# Mutating a minibinder against tRNA pseudouridine synthase B

The target was tRNA pseudouridine synthase B from Pseudomonadota.

Target sequence: MAKRRGQPLDGVLLLDKPVGLSSNHALQRAKRTLDAAKAGHTGTLDPFATGLLLCCMGRATKISGAMLNADKTYRATLQFGEETDSGDLTGNIVARAPEDFPGVEEANLREVLSRFQGSIEQIPPMYSALKRDGKPLYEYARAGIELERPPRRVMIYRIELLSFTGHQAEIDVACSKGTYIRTLAQDIGRALGCYAHLFALRRTQVGPFSLDRAVTLDALQAMTDPKAALLALNELPAGLLPAT

Starting minibinder: MKEFEKKYEAKDEAEFLEILNELYEFFEELEEEGDEQKYRIVIKLKTPNVSFEIVITGNSREEILEALDILMQMNDEMDVEELAEVLEIMRENR

Co-folded model of the target and the binder:
């Protein structure tokens, strides 16, 4: 049995997670660099995604539930013309725009985006275990079981077009917890008649926290004193820490 | 054969996430001995609307870490009631 190692640090690291790492791998690298005894994150970012991951150290781990439930903001890049089974570029193509599709026009894109602002319904994506190795690693999961989930409502507070190249669009999306940006991309593509998937996804805000004070893993490792990157408990917005 | 069992209770998503984070940290730092490991983790979720158990088993720390990653992603994307429904359907289709 390993015993807990590292220093009893308290605080929040605003980590700008690089592409290619899972949230937990990124957290563990940050924890190791800080030499922290206890750490946790407040909500996942897929390896495909980049951006804000809240890495809570010590007593700050108590904000995890609040941040899991917090509103979030994303910068998403949509690729038009193809839909994938995952909803992003890592999946297999399952639909393509008709060959005679005239192309996406910016005015039409702006009109379609406006339809998604406010309270919308999403059908949550299905969950499945890894098909190739097939075996569930835990008793409750079933390899290869695809479960359709009922529609639910989420809130899109803002959806703004940041840039458009005809084949891709960058959008800024502020949304409630449980919003699936992959599903949003697919729904936008279907509304345009051409299909779409996420080409890139970057989380820019979680509740009161943004990328403004975020550091990369490389930057953290280059600091003489990495603890300086932590937001202290008294720097956190009032009311996030539970009363003692 | 060495059997490890840990049991937890959570009343909501926040407590569930705290347990998952703590378990991930524990298994990440775990030093295994020998070739035959048997891990069993039981997490009872009991909210006003739902009560169920999640049982995670594995034969290595890596298997448990992978299961925890999946569970944390599900918890991020579902509320507790949805999670209970999905897991119960999966159990019934075992």
């Amino acid at each position: 049995m390993a015993k807990r190692r590292g220093q009893p640090l308290d605080g929040v690291l605003l980590l700008d997670k690089p592409v290619g790492l899972s949230s937990n791998h990124a957290l563990q690298r940050a924890k190791r660099t800080l030499d922290a005894a206890k750490a946790g994150h407040t909500g996942t970012l897929d390896p495909f995604a980049t951006g804000l991951l809240l890495c809570c150290m010590g007593r700050a781990t108590k904000i995890s539930g609040a941040m899991l439930n917090a509103d979030k903001t994303y910068r998403a890049t949509l690729q038009f013309g193809e839909e994938t089974d995952s909803g992003d570029l890592t999946g297999n193509i399952v639909a393509r725009a008709p060959e005679d599709f005239p192309g996406v026009e910016e005015a039409n894109l702006r009109e379609v985006l406006s339809r998604f602002q406010g309270s919308i319904e999403q059908i949550p994506p299905m969950y499945s275990a890894l098909k190739r190795d097939g075996k569930p690693l835990y008793e409750y999961a079933r390899a290869g079981i695809e479960l359709e989930r009922p529609p639910r409502r989420v809130m899109i507070y803002r959806i703004e077009l940041l840039s458009f190249t005809g084949h891709q669009a960058e959008i800024d999306v502020a949304c409630s917890k449980g919003t699936y940006i992959r599903t949003l991309a697919q729904d936008i593509g279907r509304a345009l008649g051409c299909y779409a998937h996420l080409f890139a996804l970057r989380r820019t805000q979680v509740g009161p926290f943004s990328l403004d004070r975020a550091v990369t893993l490389d930057a953290l490792q280059a600091m003489t004193d990495p603890k300086a990157a932590l937001l202290a408990l008294n720097e956190l917005p009032a009311g996030l820490l539970p009363a003692t | 054969m060495k059997e490890f069992e840990k049991k937890y209770e959570a009343k909501d998503e926040a407590e569930f996430l705290e347990i998952l984070n703590e378990l991930y940290e524990f298994f990440e730092e775990l030093e295994e001995e020998g070739d035959e490991q048997k891990y069993r983790i039981v997490i009872k979720l009991k909210t006003p609307n739902v009560s169920f158990e999640i049982v995670i088993t594995g034969n290595s720390r890596e298997e448990i870490l992978e299961a925890l990653d999946i569970l944390m992603q599900m918890n991020d994307e579902m509320d507790v009631e949805e999670l209970a429904e999905v897991l119960e359907i999966m159990r019934e289709n075992r």

All structures and binding outcomes here were predicted by computer, not measured.

## Trial 1: Glu25→Tyr

Glu25, in the binder's first helix, formed a salt bridge with target Lys31, touched Lys38 and hydrogen-bonded to the Ala39 backbone. Tyrosine here gave a poorer predicted binder, so the starting design remained the current lead. The ring lay against target Arg4 and Lys31, and the binder moved, suggesting that this polar site accommodated bulk poorly.

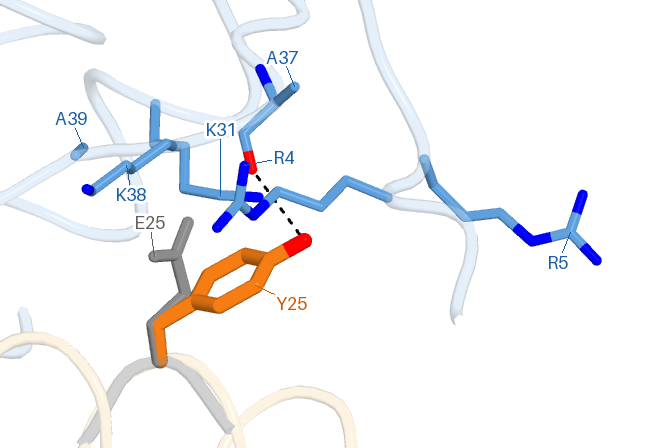
Glu25→Tyr, with the old side chain in gray, the new one in orange and target residues, including Arg4, Lys31 and Ala39, in blue. In every panel, a dashed line is a polar contact in that particular model; the text counts only contacts that most of the models share.

## Trial 2: Asn21→Thr

One turn earlier, binder Asn21 rested against target Gly40 and hydrogen-bonded to the His41 backbone. Computed binding fell sharply with threonine, and the mutation was dropped. Thr21 only grazed target Ala39 and Gly40 as the binder shifted. Its shorter, branched side chain probably could not reach the backbone as the amide had.

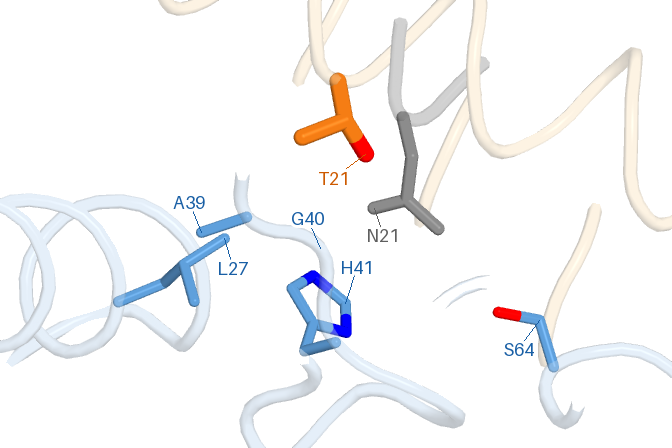
Asn21→Thr beside target Ala39, Gly40 and His41.

## Trial 3: Ile70→Leu

Ile70, in the binder's second helix, leaned on target Tyr138. Leucine left predicted binding about the same and was not kept. It made only glancing contact with target Ala129 and Arg132 in an altered pose, so isoleucine's exact shape seemed unnecessary.

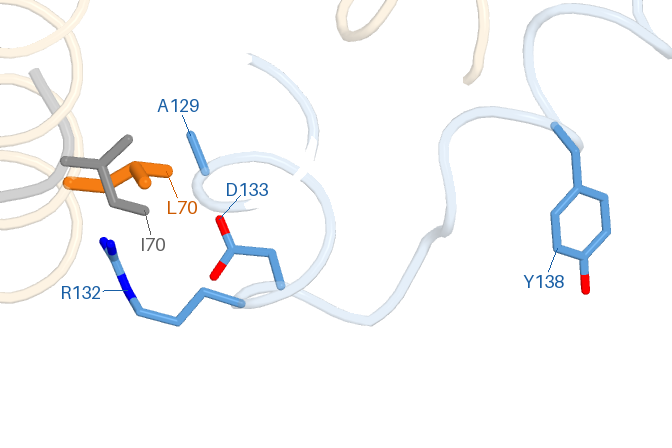
Ile70→Leu near target Ala129, Arg132 and Tyr138.

## Trial 4: Asp69→Gly

Next door, binder Asp69 hydrogen-bonded to target Asn24. Glycine was strongly disfavored by the calculation and was discarded. It scarcely reached Asn24. Losing the hydrogen bond was a likely cause, and glycine's flexibility may also have weakened the helix.

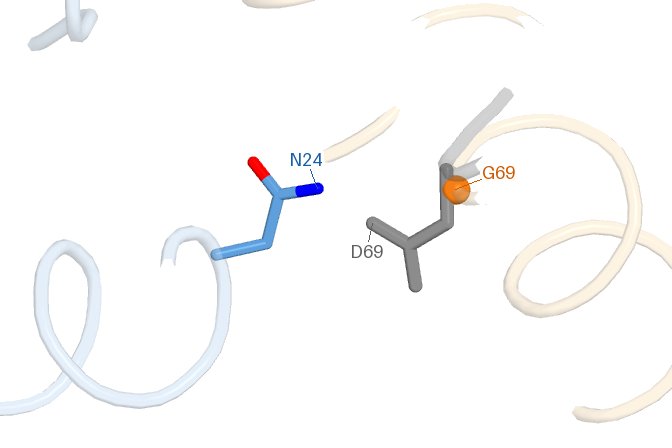
Asp69→Gly opposite target Asn24.

## Trial 5: Glu28→Gln

Glu28, in the binder's first helix, lay against target Gln28. Its mutation to glutamine was predicted to destabilize the complex, and the current lead stood. The contact survived, although the binder moved, so the local contacts offered no clear explanation. Weaker attraction to nearby target Arg32 was one possibility.

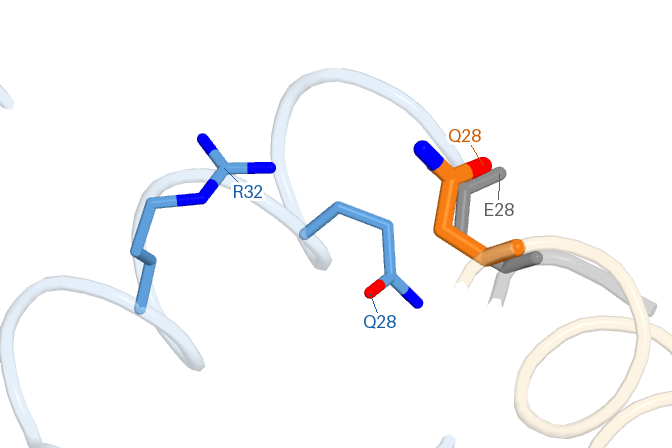
Binder Glu28→Gln with target Gln28 and Arg32.

## Trial 6: Asp69→Tyr

Binder Asp69, the hydrogen-bond partner of target Asn24, was next replaced with tyrosine. This gave a far poorer predicted binder, and aspartate stayed. The variant could not be placed reliably on the target, leaving its contacts unknown. Together with the glycine result, this suggested a need for a compact polar group.

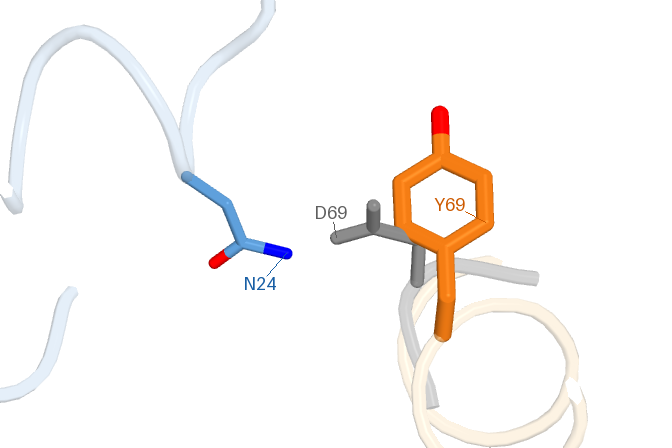
Asp69→Tyr with target Asn24.

## Trial 7: Leu71→Tyr + Arg94→Glu

Leu71, in the binder's second helix, contacted target Tyr140, while the binder's terminal Arg94 brushed target Glu139. Mutating both made little difference to computed binding, and neither change was retained. In a shifted pose, Tyr71 met target Leu137 and Glu94 skimmed target Lys131. Their separate effects could not be distinguished.

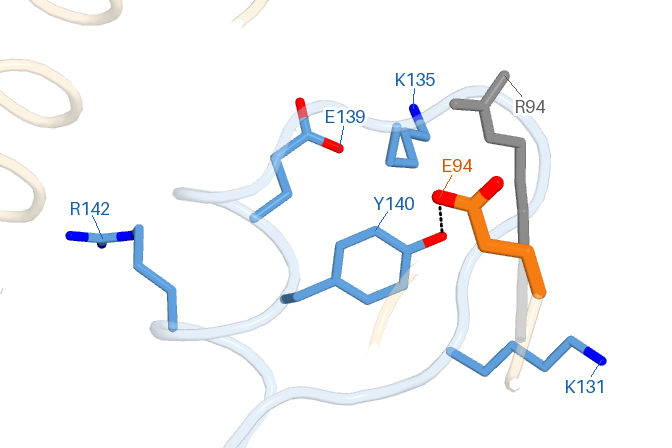
Arg94→Glu near target Lys131 and Glu139.

## Trial 8: Glu29→Asn

Glu29, at the end of the binder's first helix, formed a salt bridge with target Lys31. The calculation was indifferent to asparagine, so the current lead stood. The binder moved and Asn29 kept only faint contact with the lysine, suggesting that this salt bridge was dispensable.

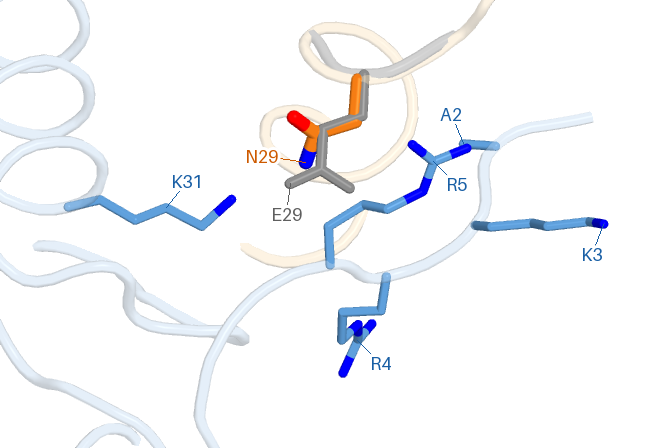
Glu29→Asn near target Arg4, Arg5 and Lys31.

## Trial 9: Gly58→Met

Gly58, in the binder's third strand, hardly reached target Leu137. With methionine, computed binding went up, and this variant became the current lead. Met58 settled against target Pro136. A flexible hydrophobic side chain probably covered nonpolar surface that glycine had left open.

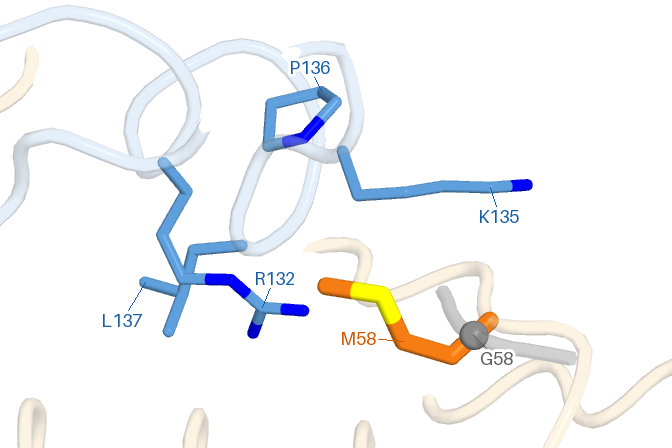
Gly58→Met beside target Pro136 and Leu137.

## Trial 10: Ala67→Gln

In the current lead, Ala67 of the second helix had no consistent target contact. Glutamine gave a comparable predicted binder and was not adopted. It reached target Leu137, but binder Met58 lost its contact with target Pro136, so gain and loss may have cancelled.

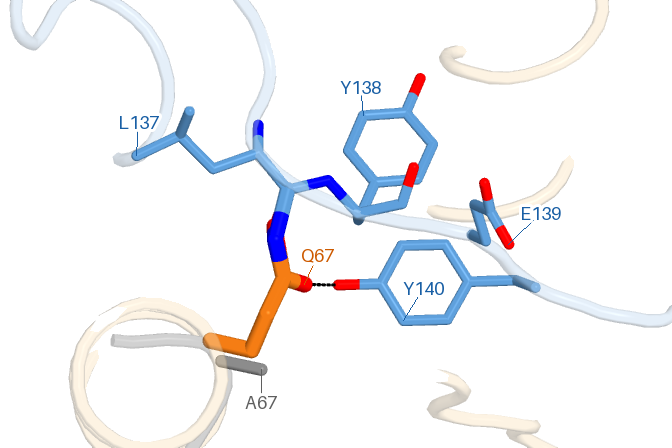
Ala67→Gln near target Leu137 and Tyr138.

## Trial 11: Glu25→Ser

Binder Glu25 now formed salt bridges with target Arg4 and Lys31, along with its hydrogen bond to the Ala39 backbone. Serine left computed binding essentially unchanged and was set aside. It only brushed target Lys31, Ala37 and Ala39. The charge thus seemed unnecessary, though new bonds from binder Asp76 and Glu77 to target Thr44 and Arg149, respectively, may have compensated.

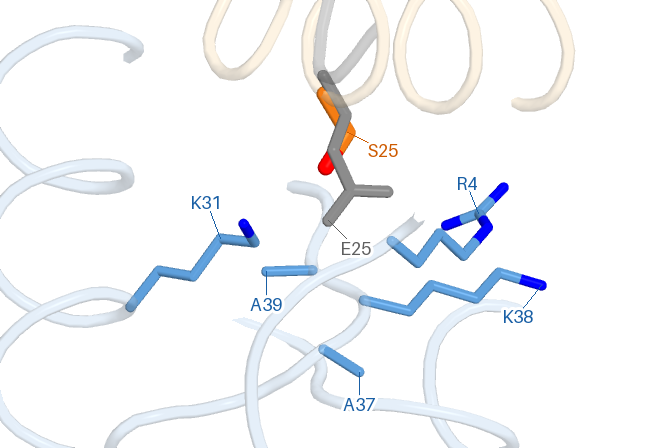
Glu25→Ser with target Arg4, Lys31 and Ala39.

## Trial 12: Met90→Leu

Met90, in the binder's third helix, nestled among target Leu130, Tyr140 and Leu147. Leucine was neither favored nor disfavored by the calculation, and methionine stayed. Leu90 still met target Leu130 and Tyr140, apparently serving as a similar hydrophobic filler.

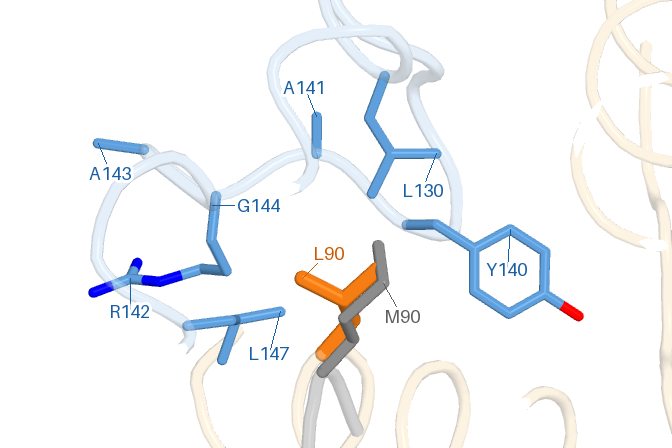
Met90→Leu among target Leu130, Tyr140 and Leu147.

## Trial 13: Glu25→Asn

Binder Glu25, still engaging target Arg4, Lys31 and Ala39, was changed to asparagine. The mutation was predicted to stabilize the complex and joined Met58 in the current lead.

Asn25 hydrogen-bonded to target Lys31 and the Ala39 backbone and touched Lys38. A compact amide plausibly fitted this backbone-lined site better than the longer glutamate or bulky tyrosine, while making bonds that serine missed.

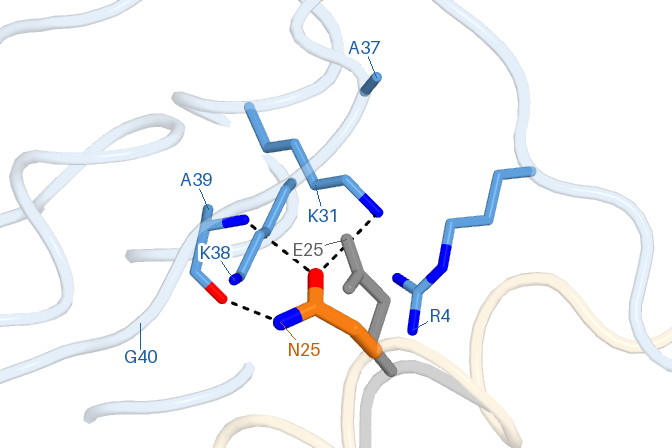
Glu25→Asn beside target Lys31, Lys38 and Ala39.

## Trial 14: Asp76→Ser + Met90→Gln

Asp76, in the binder's second helix, sat against target Gly43 and Thr44, hydrogen-bonding to the threonine's side chain and backbone. Binder Met90 now touched target Tyr127 and Ala141. The double mutant was a better predicted binder and became the current lead.

Ser76 preserved aspartate's contacts, while Gln90 met target Met126 and Leu130. The binder resettled, and the backbone of its Met72 and Gln73 gained hydrogen bonds to target Thr44. Removing a charge may have let the helix sit more snugly on this loop, but neither mutation was tested alone, so the credit belonged to the pair.

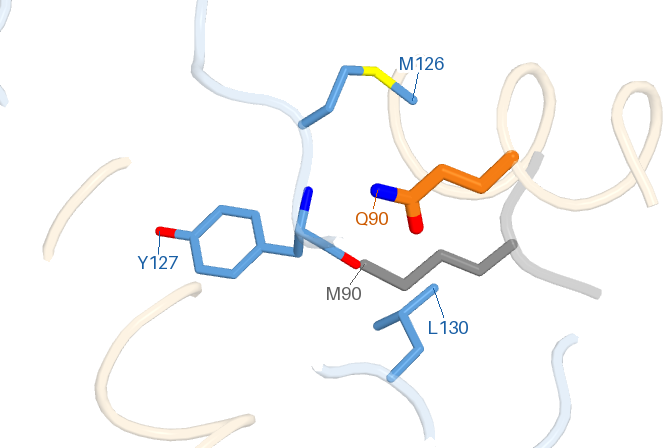
Met90→Gln with target Met126, Tyr127 and Leu130, the old binder superimposed on the new pose.

## Trial 15: Ala67→Gln + Arg94→Gln

Binder Ala67 now contacted target Leu137, and binder Arg94 grazed target Pro136 and Tyr138. With glutamine at both positions, computed binding held level, and the pair was not carried forward. Gln67 lay against target Leu137 and Tyr138, and Gln94 against Lys131. The added contact apparently brought little net benefit.

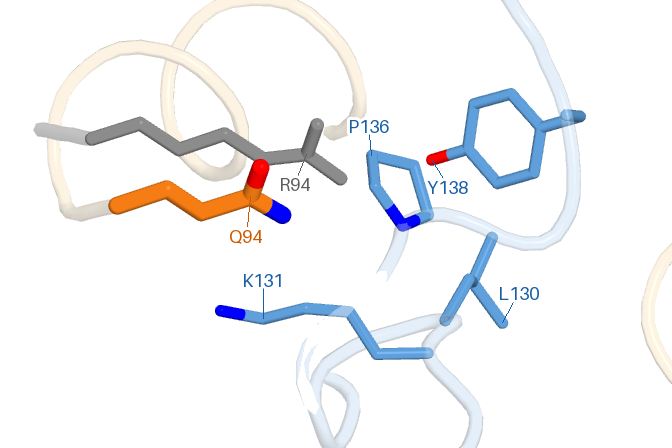
Arg94→Gln near target Lys131, Pro136 and Tyr138.

## Trial 16: Glu13→Ser

Glu13, in the binder's first helix, touched target Leu68 and formed a salt bridge with Lys177. Serine gave an equivalent predicted binder, leaving the current lead in place. Ser13 only skimmed Leu68. The lost salt bridge probably contributed little, as often happens when water competes for charged groups.

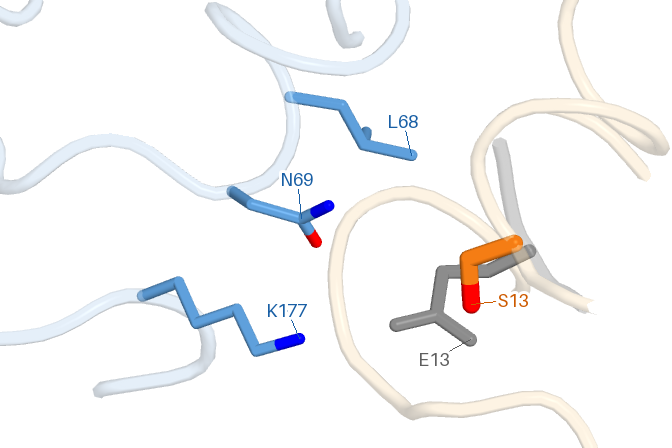
Glu13→Ser with target Leu68 and Lys177.

## The final design: Glu25→Asn + Gly58→Met + Asp76→Ser + Met90→Gln

The best design came from trial 14 and was a far better predicted binder than the starting sequence, with a confidently modelled interface.

Final sequence: MKEFEKKYEAKDEAEFLEILNELYNFFEELEEEGDEQKYRIVIKLKTPNVSFEIVITMNSREEILEALDILMQMNSEMDVEELAEVLEIQRENR

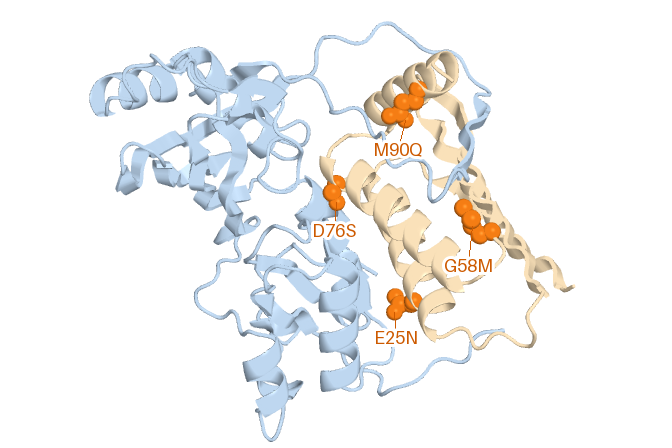
The final complex, with the target in pale blue, the binder in pale orange and the mutated side chains as orange spheres.

## What the predictions favored

The strongest predicted preferences were for short polar side chains: binder Asn21 against the target's His41 backbone, and binder Asp69 against target Asn24. At binder position 25, the calculation preferred asparagine, which bonded to target Lys31 and Ala39, and at position 28 it preferred glutamate, which paired with target Arg32 in the final model.

The predictions also favored hydrophobic methionine at binder position 58, beside target Pro136 and Leu137. Uncharged, polar Ser76 and Gln90 were favored as a pair, the first facing target Thr44 and the second Met126 and Leu130. Binder Gln73 and Glu77 added hydrogen bonds to the modelled interface, but their importance went untested.

Salt bridges alone were a poor guide, since those of binder Glu13, Glu25 and Glu29 could each be removed without predicted cost. The binder changes to avoid, by these calculations, were tyrosine at 25, glutamine at 28 and, above all, threonine at 21 and glycine or tyrosine at 69.